Target, a SnoaL-like domain-containing protein from Mycobacterium: MEHTEIGLDAVDAEEVARLQAALFRHGLMELQQDLDGTMATVAAHPVYELMNVGWRLEGRKAVREMYRRMYAGPQPLSADQRIVGAAPNSMIIEVAVHFDCFEPDVVSHDLTILTFEDGLVASERFYTDPNFTEAMRKALGDDFGDVPGVSRLWRRRHHLDGRQTDICP

Starting minibinder, 76 residues: MRKLLGEVELKNNGKRTKVRIERDDDEKILKIIVNFSPADPSEPFRAELVDELIDKLREILLEYPDHPVVIRSVFE

This is the structural model for those sequences.
């Protein structure tokens, strides 16, 4: 065996199977919109980073409130997921979703990096296209930044018309 | 050619969830097909069925480590 393990090829089949199984349980709870079931797949001190909308969520309460709002928002009609990579304690997935808030031929795309601790989701980092971003912004609402444990990752820069807003979404 | 490797029906949170795990020989993938439909919201969650599904999935993943996984979910 080589002394150095680097990149995605450093994860053996047994670890990949464990990570995929943990990911599937987590995703199944999310698709069922089972809030308690979802949180049961989340670690004790989770960190979610919503890069698309600029929020960092620390702790189970912030993460739970995100899921509560997401489950009450636009509803998925279909989802296609594939795993595009694995690393120690980590999975990278791509998801394509048809949300009920858009026309039937509109597809919304997400890439998520997840990390796991003892089979539970420890962190998520979301990158999305404009459609998925809009669906999430609608679900989270303008007051999401007031949720305890939520802080700013970034701010929208002002428009070219000279108006500037430093108001976080 | 497609071979059915596993199948389960779950009832949770007002949803009937049918999960099928197939091996697709043409694309050399494991395809997980999840169909959601309405169910009586009073029906109890059966956690043991989820655990059994996850155990079965782990067995399949170890048997076919060279098959990437794709998941298709449809809400009816």
């Amino acid at each position: 065996m080589e002394h150095t393990e680097i990149g995605l090829d450093a994860v053996d089949a047994e670890e990949v199977a464990r990570l995929q199984a943990a990911l599937f349980r987590h995703g199944l709870m999310e698709l069922q919109q089972d809030l308690d079931g979802t949180m049961a797949t989340v670690a004790a001190h989770p960190v979610y980073e919503l890069m698309n909308v600029g929020w960092r969520l620390e702790g189970r309460k912030a993460v739970r409130e995100m899921y509560r709002r997401m489950y009450a928002g636009p509803q998925p009609l279909s989802a296609d997921q594939r795993i595009v990579g694995a690393a120690p304690n980590s999975m990278i997935i791509e998801v394509a979703v048809h949300f009920d808030c858009f026309e039937p031929d509109v597809v919304s795309h997400d890439l998520t990096i997840l990390t796991f601790e003892d089979g539970l989701v420890a962190s998520e980092r979301f990158y999305t296209d404009p459609n998925f971003t809009e669906a999430m912004r609608k679900a989270l609402g303008d007051d999401f930044g007031d949720v305890p444990g939520v802080s700013r990752l970034w701010r929208r820069r002002h428009h070219l018309d000279g108006r500037q807003t430093d108001i976080c979404p | 050619m497609r071979k059915l490797l596993g199948e389960v029906e779950l009832k949770n949170n007002g949803k009937r969830t049918k999960v099928r795990i197939e091996r697709d020989d043409d694309e050399k993938i494991l395809k997980i097909i999840v169909n959601f439909s309405p169910a009586d919201p009073s029906e109890p969650f059966r956690a043991e069925l989820v655990d059994e599904l996850i155990d079965k999935l782990r067995e399949i993943l170890l048997e076919y480590p060279d098959h990437p996984v794709v998941i298709r979910s449809v809400f009816e």

The site combined a helical face of the target, running from Ala13 to Gln32, with a strand edge around Leu77 to Gln81. The binder laid its helix against that face and paired its fourth strand with the edge, while its first hairpin reached target Gln32 to Asp34. All structures and binding effects here came from computation, not measurement. Each round was built on and compared with the best design so far, called the reference.

## Round 1: I32M and F75I

In silico, the I32M/F75I variant's affinity fell far below that of the starting design. On the binder's fourth strand, Phe75 had rested against target Leu31, Pro76, Leu77 and Ser78. Ile75 kept the backbone hydrogen bond to target Leu77 but lost the other neighbors, while binder Met32 still touched target Phe24. Losing the ring that spanned helix and strand was the likelier cause, though neither mutation was tested alone.

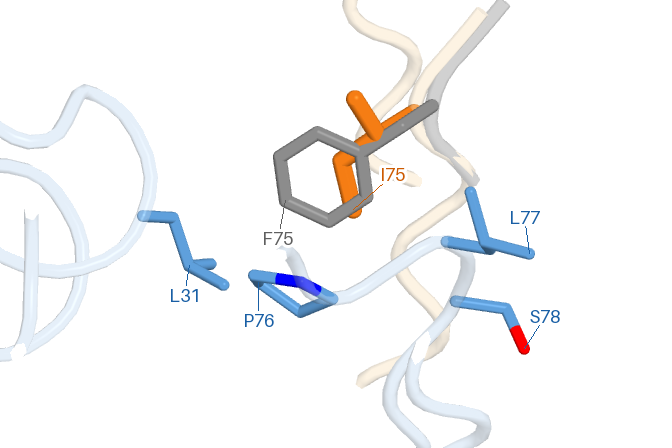
F75I beside target Leu31, Pro76, Leu77 and Ser78, with the old side chain gray, the new one orange and target residues blue. In every panel, a dashed line is a polar contact in that particular model; the discussion ignores those that don't recur across predictions.

## Round 2: L62K and R72K

With L62K and R72K, predicted binding deteriorated sharply. Lys62, on the binder helix, stayed against target Glu14 and Ala17 and added a salt bridge to Glu14. Lys72, on the binder's fourth strand, preserved arginine's salt bridge to target Asp80. These contacts did not explain the drop.

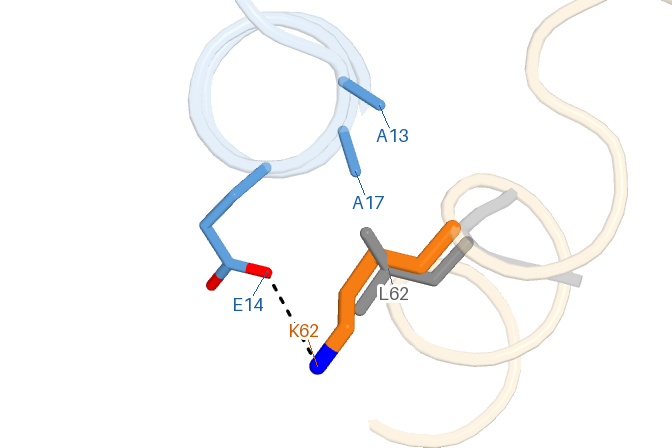
L62K near target Ala13, Glu14 and Ala17.

## Round 3: R58Y and S73A

For modelled binding, R58Y with S73A was beneficial. Arg58 on the binder helix had put a positive charge beside target Arg18. Tyr58 lay against target Ala17 and Arg18 and hydrogen-bonded to Glu14, plausibly replacing repulsion with attraction. Binder Ala73 retained the backbone bond to target Ala79 and added contact with Leu31. Either could have helped, and both entered the new reference.

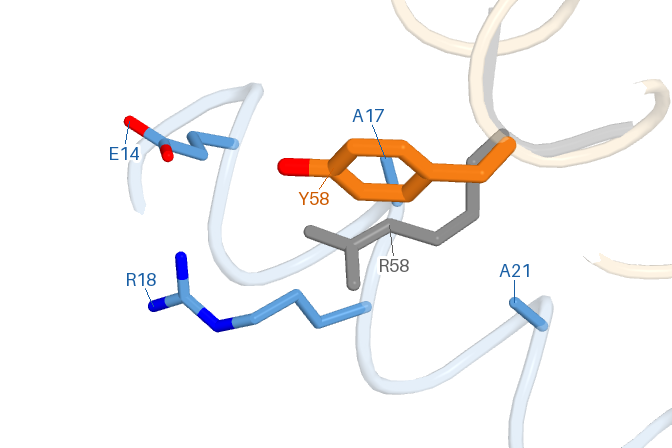
R58Y among target Glu14, Ala17, Arg18 and Ala21.

## Round 4: L10M and I54L

If I had to sum up the prediction for L10M with I54L in a word, it'd be worse. Met10 on the binder's first strand settled against target Leu28, which leucine had only grazed. However, Leu54 on the binder helix lost isoleucine's contact with target Phe24, keeping only Arg25, and binder Tyr58 lost its bond to target Glu14. Isoleucine's branching may have fitted this spot better.

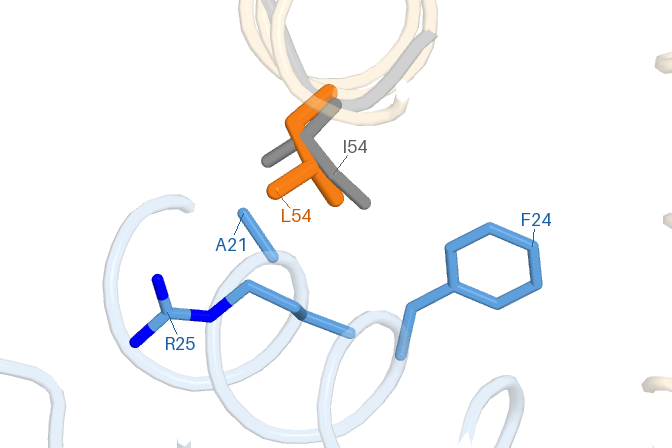
I54L beside target Ala21, Phe24 and Arg25.

## Round 5: F36N and I71T

The computed affinity of the F36N/I71T variant improved over the reference. On the binder's third strand, Phe36 had leaned on target Leu31 and Gln32; Asn36 instead hydrogen-bonded to the Leu31 backbone. Binder Thr71 kept its strand pairing with target Gln81 but gave up side-chain contact with Phe24 and Gln81.

Meanwhile, binder Leu10, Lys15 and Val34 gained contact with target Leu28, Gln33 and Leu31, respectively, and binder Ala73 lost Leu31. Removing bulk may have let the sheet settle differently. This variant became the reference.

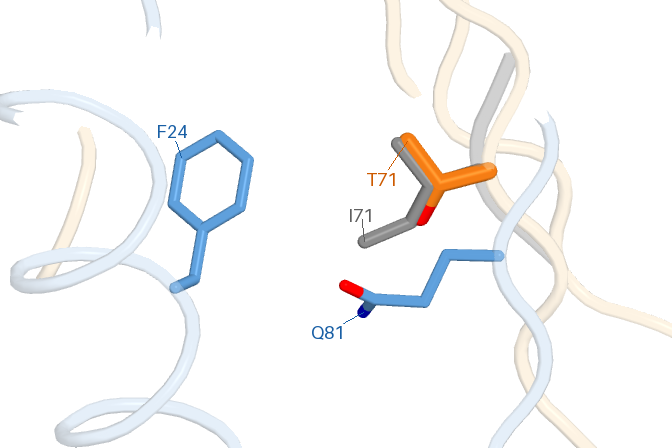
I71T next to target Phe24 and Gln81.

## Round 6: T71I and A73S

With the reversions T71I and A73S, predicted binding stayed about level. Binder Ile71 regained target Phe24 and Gln81, binder Ser73 kept the backbone bond to target Ala79, and binder Asn36 lost its bond to target Leu31. The tie suggested that R58Y and F36N had supplied most of the earlier gains, although the reversions could have offset each other. The reference stood.

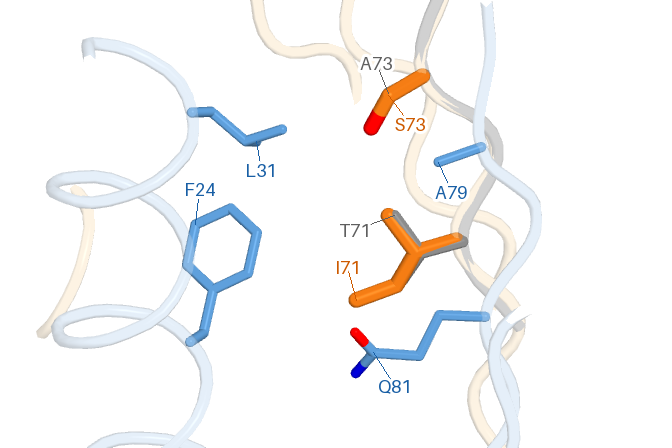
T71I and A73S with target Phe24, Leu31, Ala79 and Gln81.

## Round 7: L62Y and R72K

L62Y with R72K was detrimental to predicted binding. Binder Tyr62 touched target Ala13 and Glu14, losing leucine's contact with Ala17. Binder Lys72 held the salt bridge to target Asp80 but no longer nestled against it, and binder Tyr58 lost its hydrogen bond. A poorer fit at either mutated position could have been responsible.

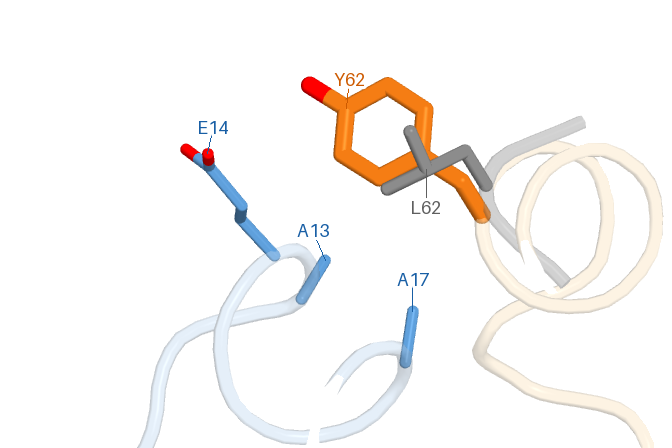
L62Y alongside target Ala13, Glu14 and Ala17.

## Round 8: L57F and V74I

In a word, the modelled effect of L57F with V74I was neutral. Phe57 on the binder helix kept target Phe24 and also reached Gln20 and Ala21. Binder Ile74, like valine, only brushed target Leu77 and Ser78. The broader contact brought no evident benefit, and neither mutation was kept.

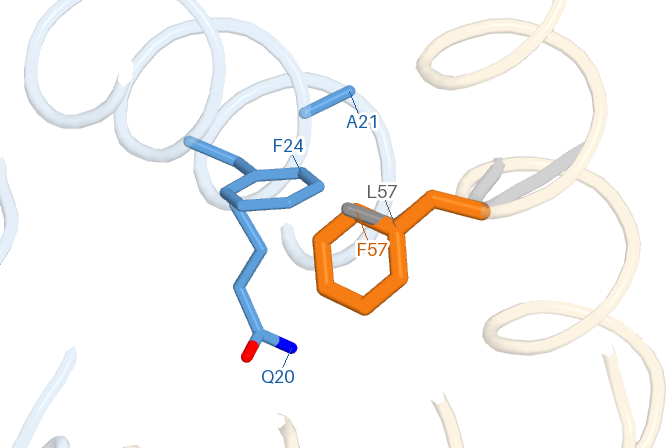
L57F near target Gln20, Ala21 and Phe24.

## Round 9: L10E and D51N

In silico, the L10E/D51N variant's affinity declined relative to the reference. Binder Leu10 had made hydrophobic contact with target Leu28, which the charged Glu10 scarcely reached. On the binder helix, Asn51 replaced aspartate's salt bridge to target Arg25 with a hydrogen bond. Both changes plausibly weakened a well-matched pairing.

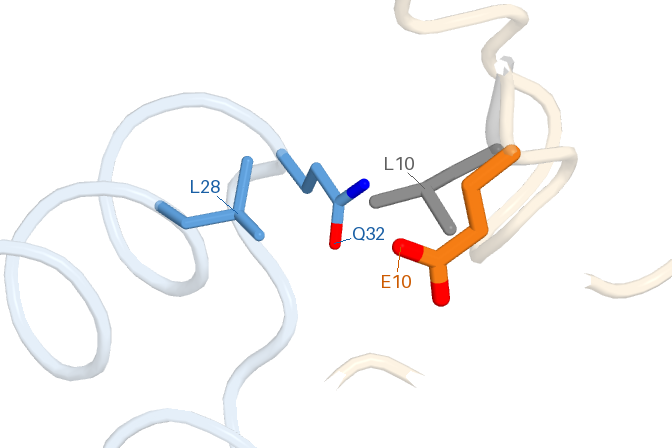
L10E beside target Leu28 and Gln32.

## Round 10: I54P and R72K

After I54P and R72K, computed binding deteriorated greatly. Binder Pro54 still touched target Phe24 and Arg25, but binder Val50 shifted from target Leu28 to Met29. Binder Lys72 again kept only the salt bridge to target Asp80. Proline lacks the backbone NH that helical hydrogen bonding needs, so I suspected strain in the binder helix, with lysine possibly adding to the cost.

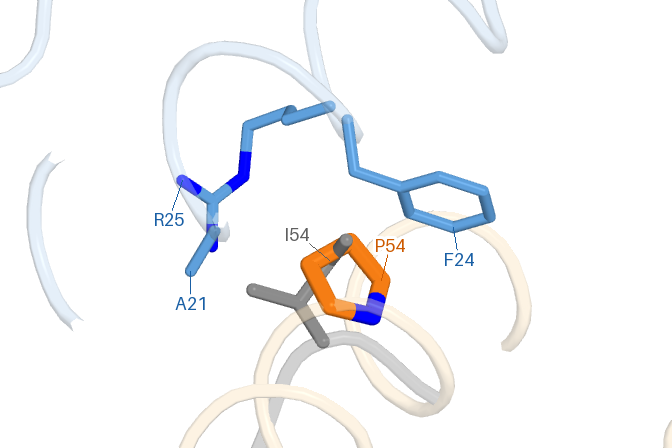
I54P with target Ala21, Phe24 and Arg25.

## Round 11: N13E and I54W

For predicted binding, N13E with I54W was severely detrimental. Asn13 in the binder's hairpin loop had hydrogen-bonded to the backbone of target Gln32 and Gln33, whereas Glu13 found no lasting partner. Binder Asn12 also let go of target Gln32, although binder Lys15 gained a bond to that residue's backbone. Binder Trp54 added target Leu28 to Phe24 and Arg25. The disrupted loop, tryptophan's bulk or both could have caused the loss.

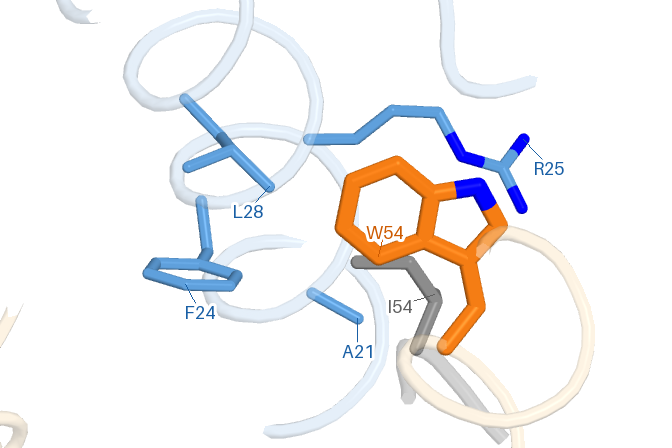
I54W among target Ala21, Phe24, Arg25 and Leu28.

## Round 12: K15N and V34T

My one-word summary of the prediction for K15N with V34T would be neutral. Asn15 on the binder's second strand traded contact with target Gln33 for a hydrogen bond to the Gln32 backbone. Binder Thr34, shaped much like valine, stayed against target Leu31, which binder Asn36 now touched without a hydrogen bond. The exchanges apparently balanced, and the reference was retained.

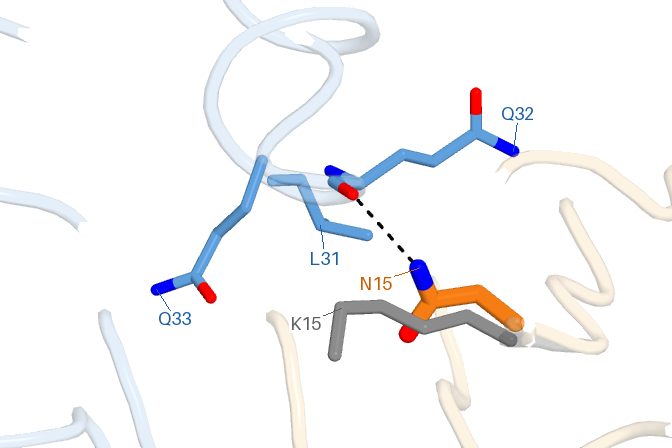
K15N near target Leu31, Gln32 and Gln33.

## Round 13: D51N and L53Q

The D51N/L53Q variant's modelled affinity dropped far below the reference. Binder Asp51 and Leu53 had engaged target Arg25 and Phe24, respectively, and neither replacement held a stable contact. Binder Ile54 slid from target Phe24 to Leu28, and binder Tyr58 lost its hydrogen bond. A new salt bridge from binder Asp55 to target Arg25 did not rescue the design. Polar glutamine probably disturbed the hydrophobic cluster around Phe24, since the earlier variant containing D51N had suffered less.

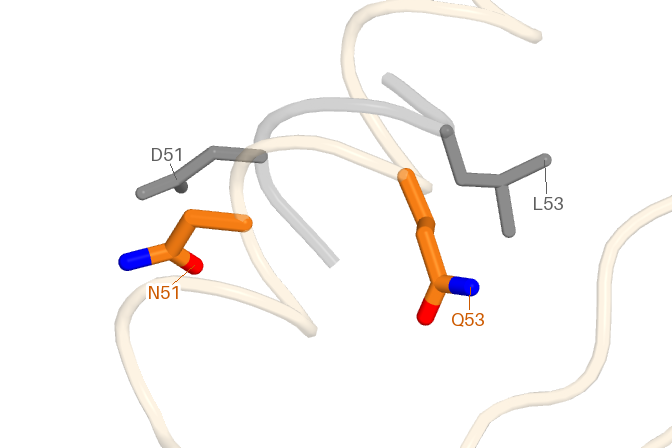
L53Q and D51N, with the old binder overlaid on the new pose and no target residue near enough to draw.

## Round 14: P68K and A73S

With P68K and A73S, expected binding remained essentially unchanged. Pro68 in a binder loop had made no lasting contact, and lysine merely skimmed target Glu5. Binder Ser73 preserved the backbone bond to target Ala79, while binder Asn36 again lost its bond to target Leu31, suggesting that the latter bond was dispensable. Neither mutation was carried forward.

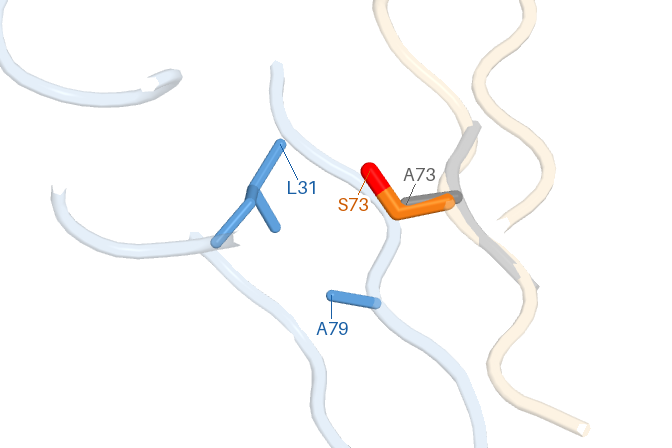
A73S beside target Leu31 and Ala79.

## Round 15: D51S and Y58R

D51S with Y58R was detrimental to computed binding. Binder Ser51 lost the salt bridge to target Arg25. Binder Arg58 gave up the hydrogen bond to target Glu14 and returned a positive charge to Arg18's vicinity. Both mutations made the binder more positive opposite target arginines, a plausible reason for the decline.

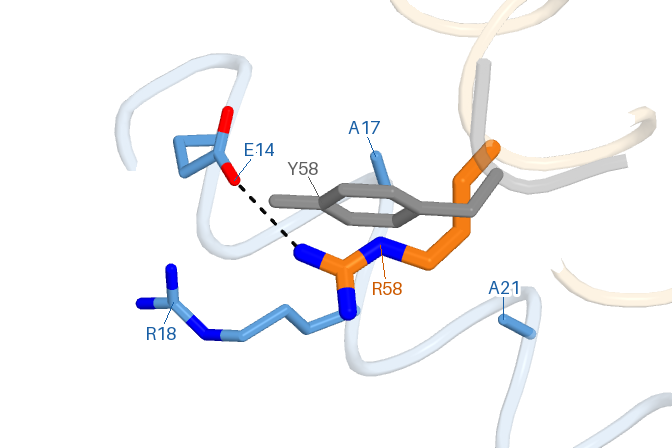
Y58R with target Glu14, Ala17, Arg18 and Ala21.

## The resulting design and what the target wanted

The best design overall came from round 5, carrying F36N, R58Y, I71T and S73A. It was predicted to bind better than the start, with a confidently modelled interface.

Final sequence: MRKLLGEVELKNNGKRTKVRIERDDDEKILKIIVNNSPADPSEPFRAELVDELIDKLYEILLEYPDHPVVTRAVFE

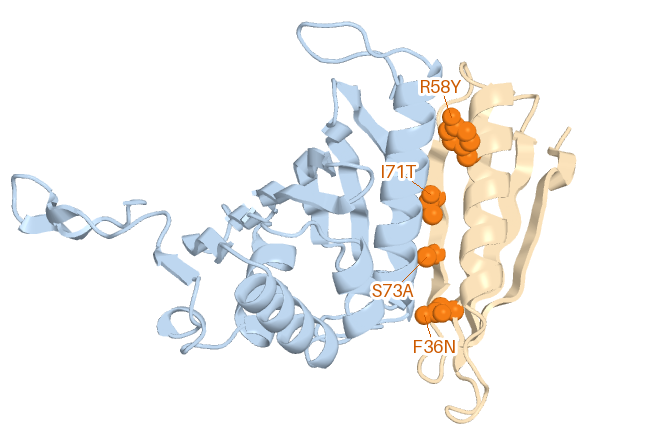
The final complex, with the target pale blue, the binder pale orange and the side chains changed from the start as orange spheres.

The predictions favored a hydrophobic cluster around target Phe24, built from binder Val19, Ile32, Leu53, Ile54 and Leu57, with phenylalanine tolerated at 57. Along the target's strand edge, they favored backbone pairing through binder positions 71, 73 and 75. Threonine or isoleucine served at 71 and alanine or serine at 73, while 75 appeared to need its aromatic ring.

Around that core, the favored binder had Asp51 opposite target Arg25, an uncharged Tyr58 near target Glu14 and Arg18, Leu62 against target Ala17 and Arg72 against target Asp80. Near target Leu31 to Asp34, it used small hydrogen-bonding side chains, binder Asn12, Asn13 and Asn36.

The predictions argued against removing the binder's acid at 51, putting arginine at 58 or lysine at 72, making 10 or 53 polar, and the replacements tried at 13, 54 and 62. Because mutations came in pairs, these single-position preferences remained inferences, best supported where different pairings agreed, as at 51, 54, 58 and 72.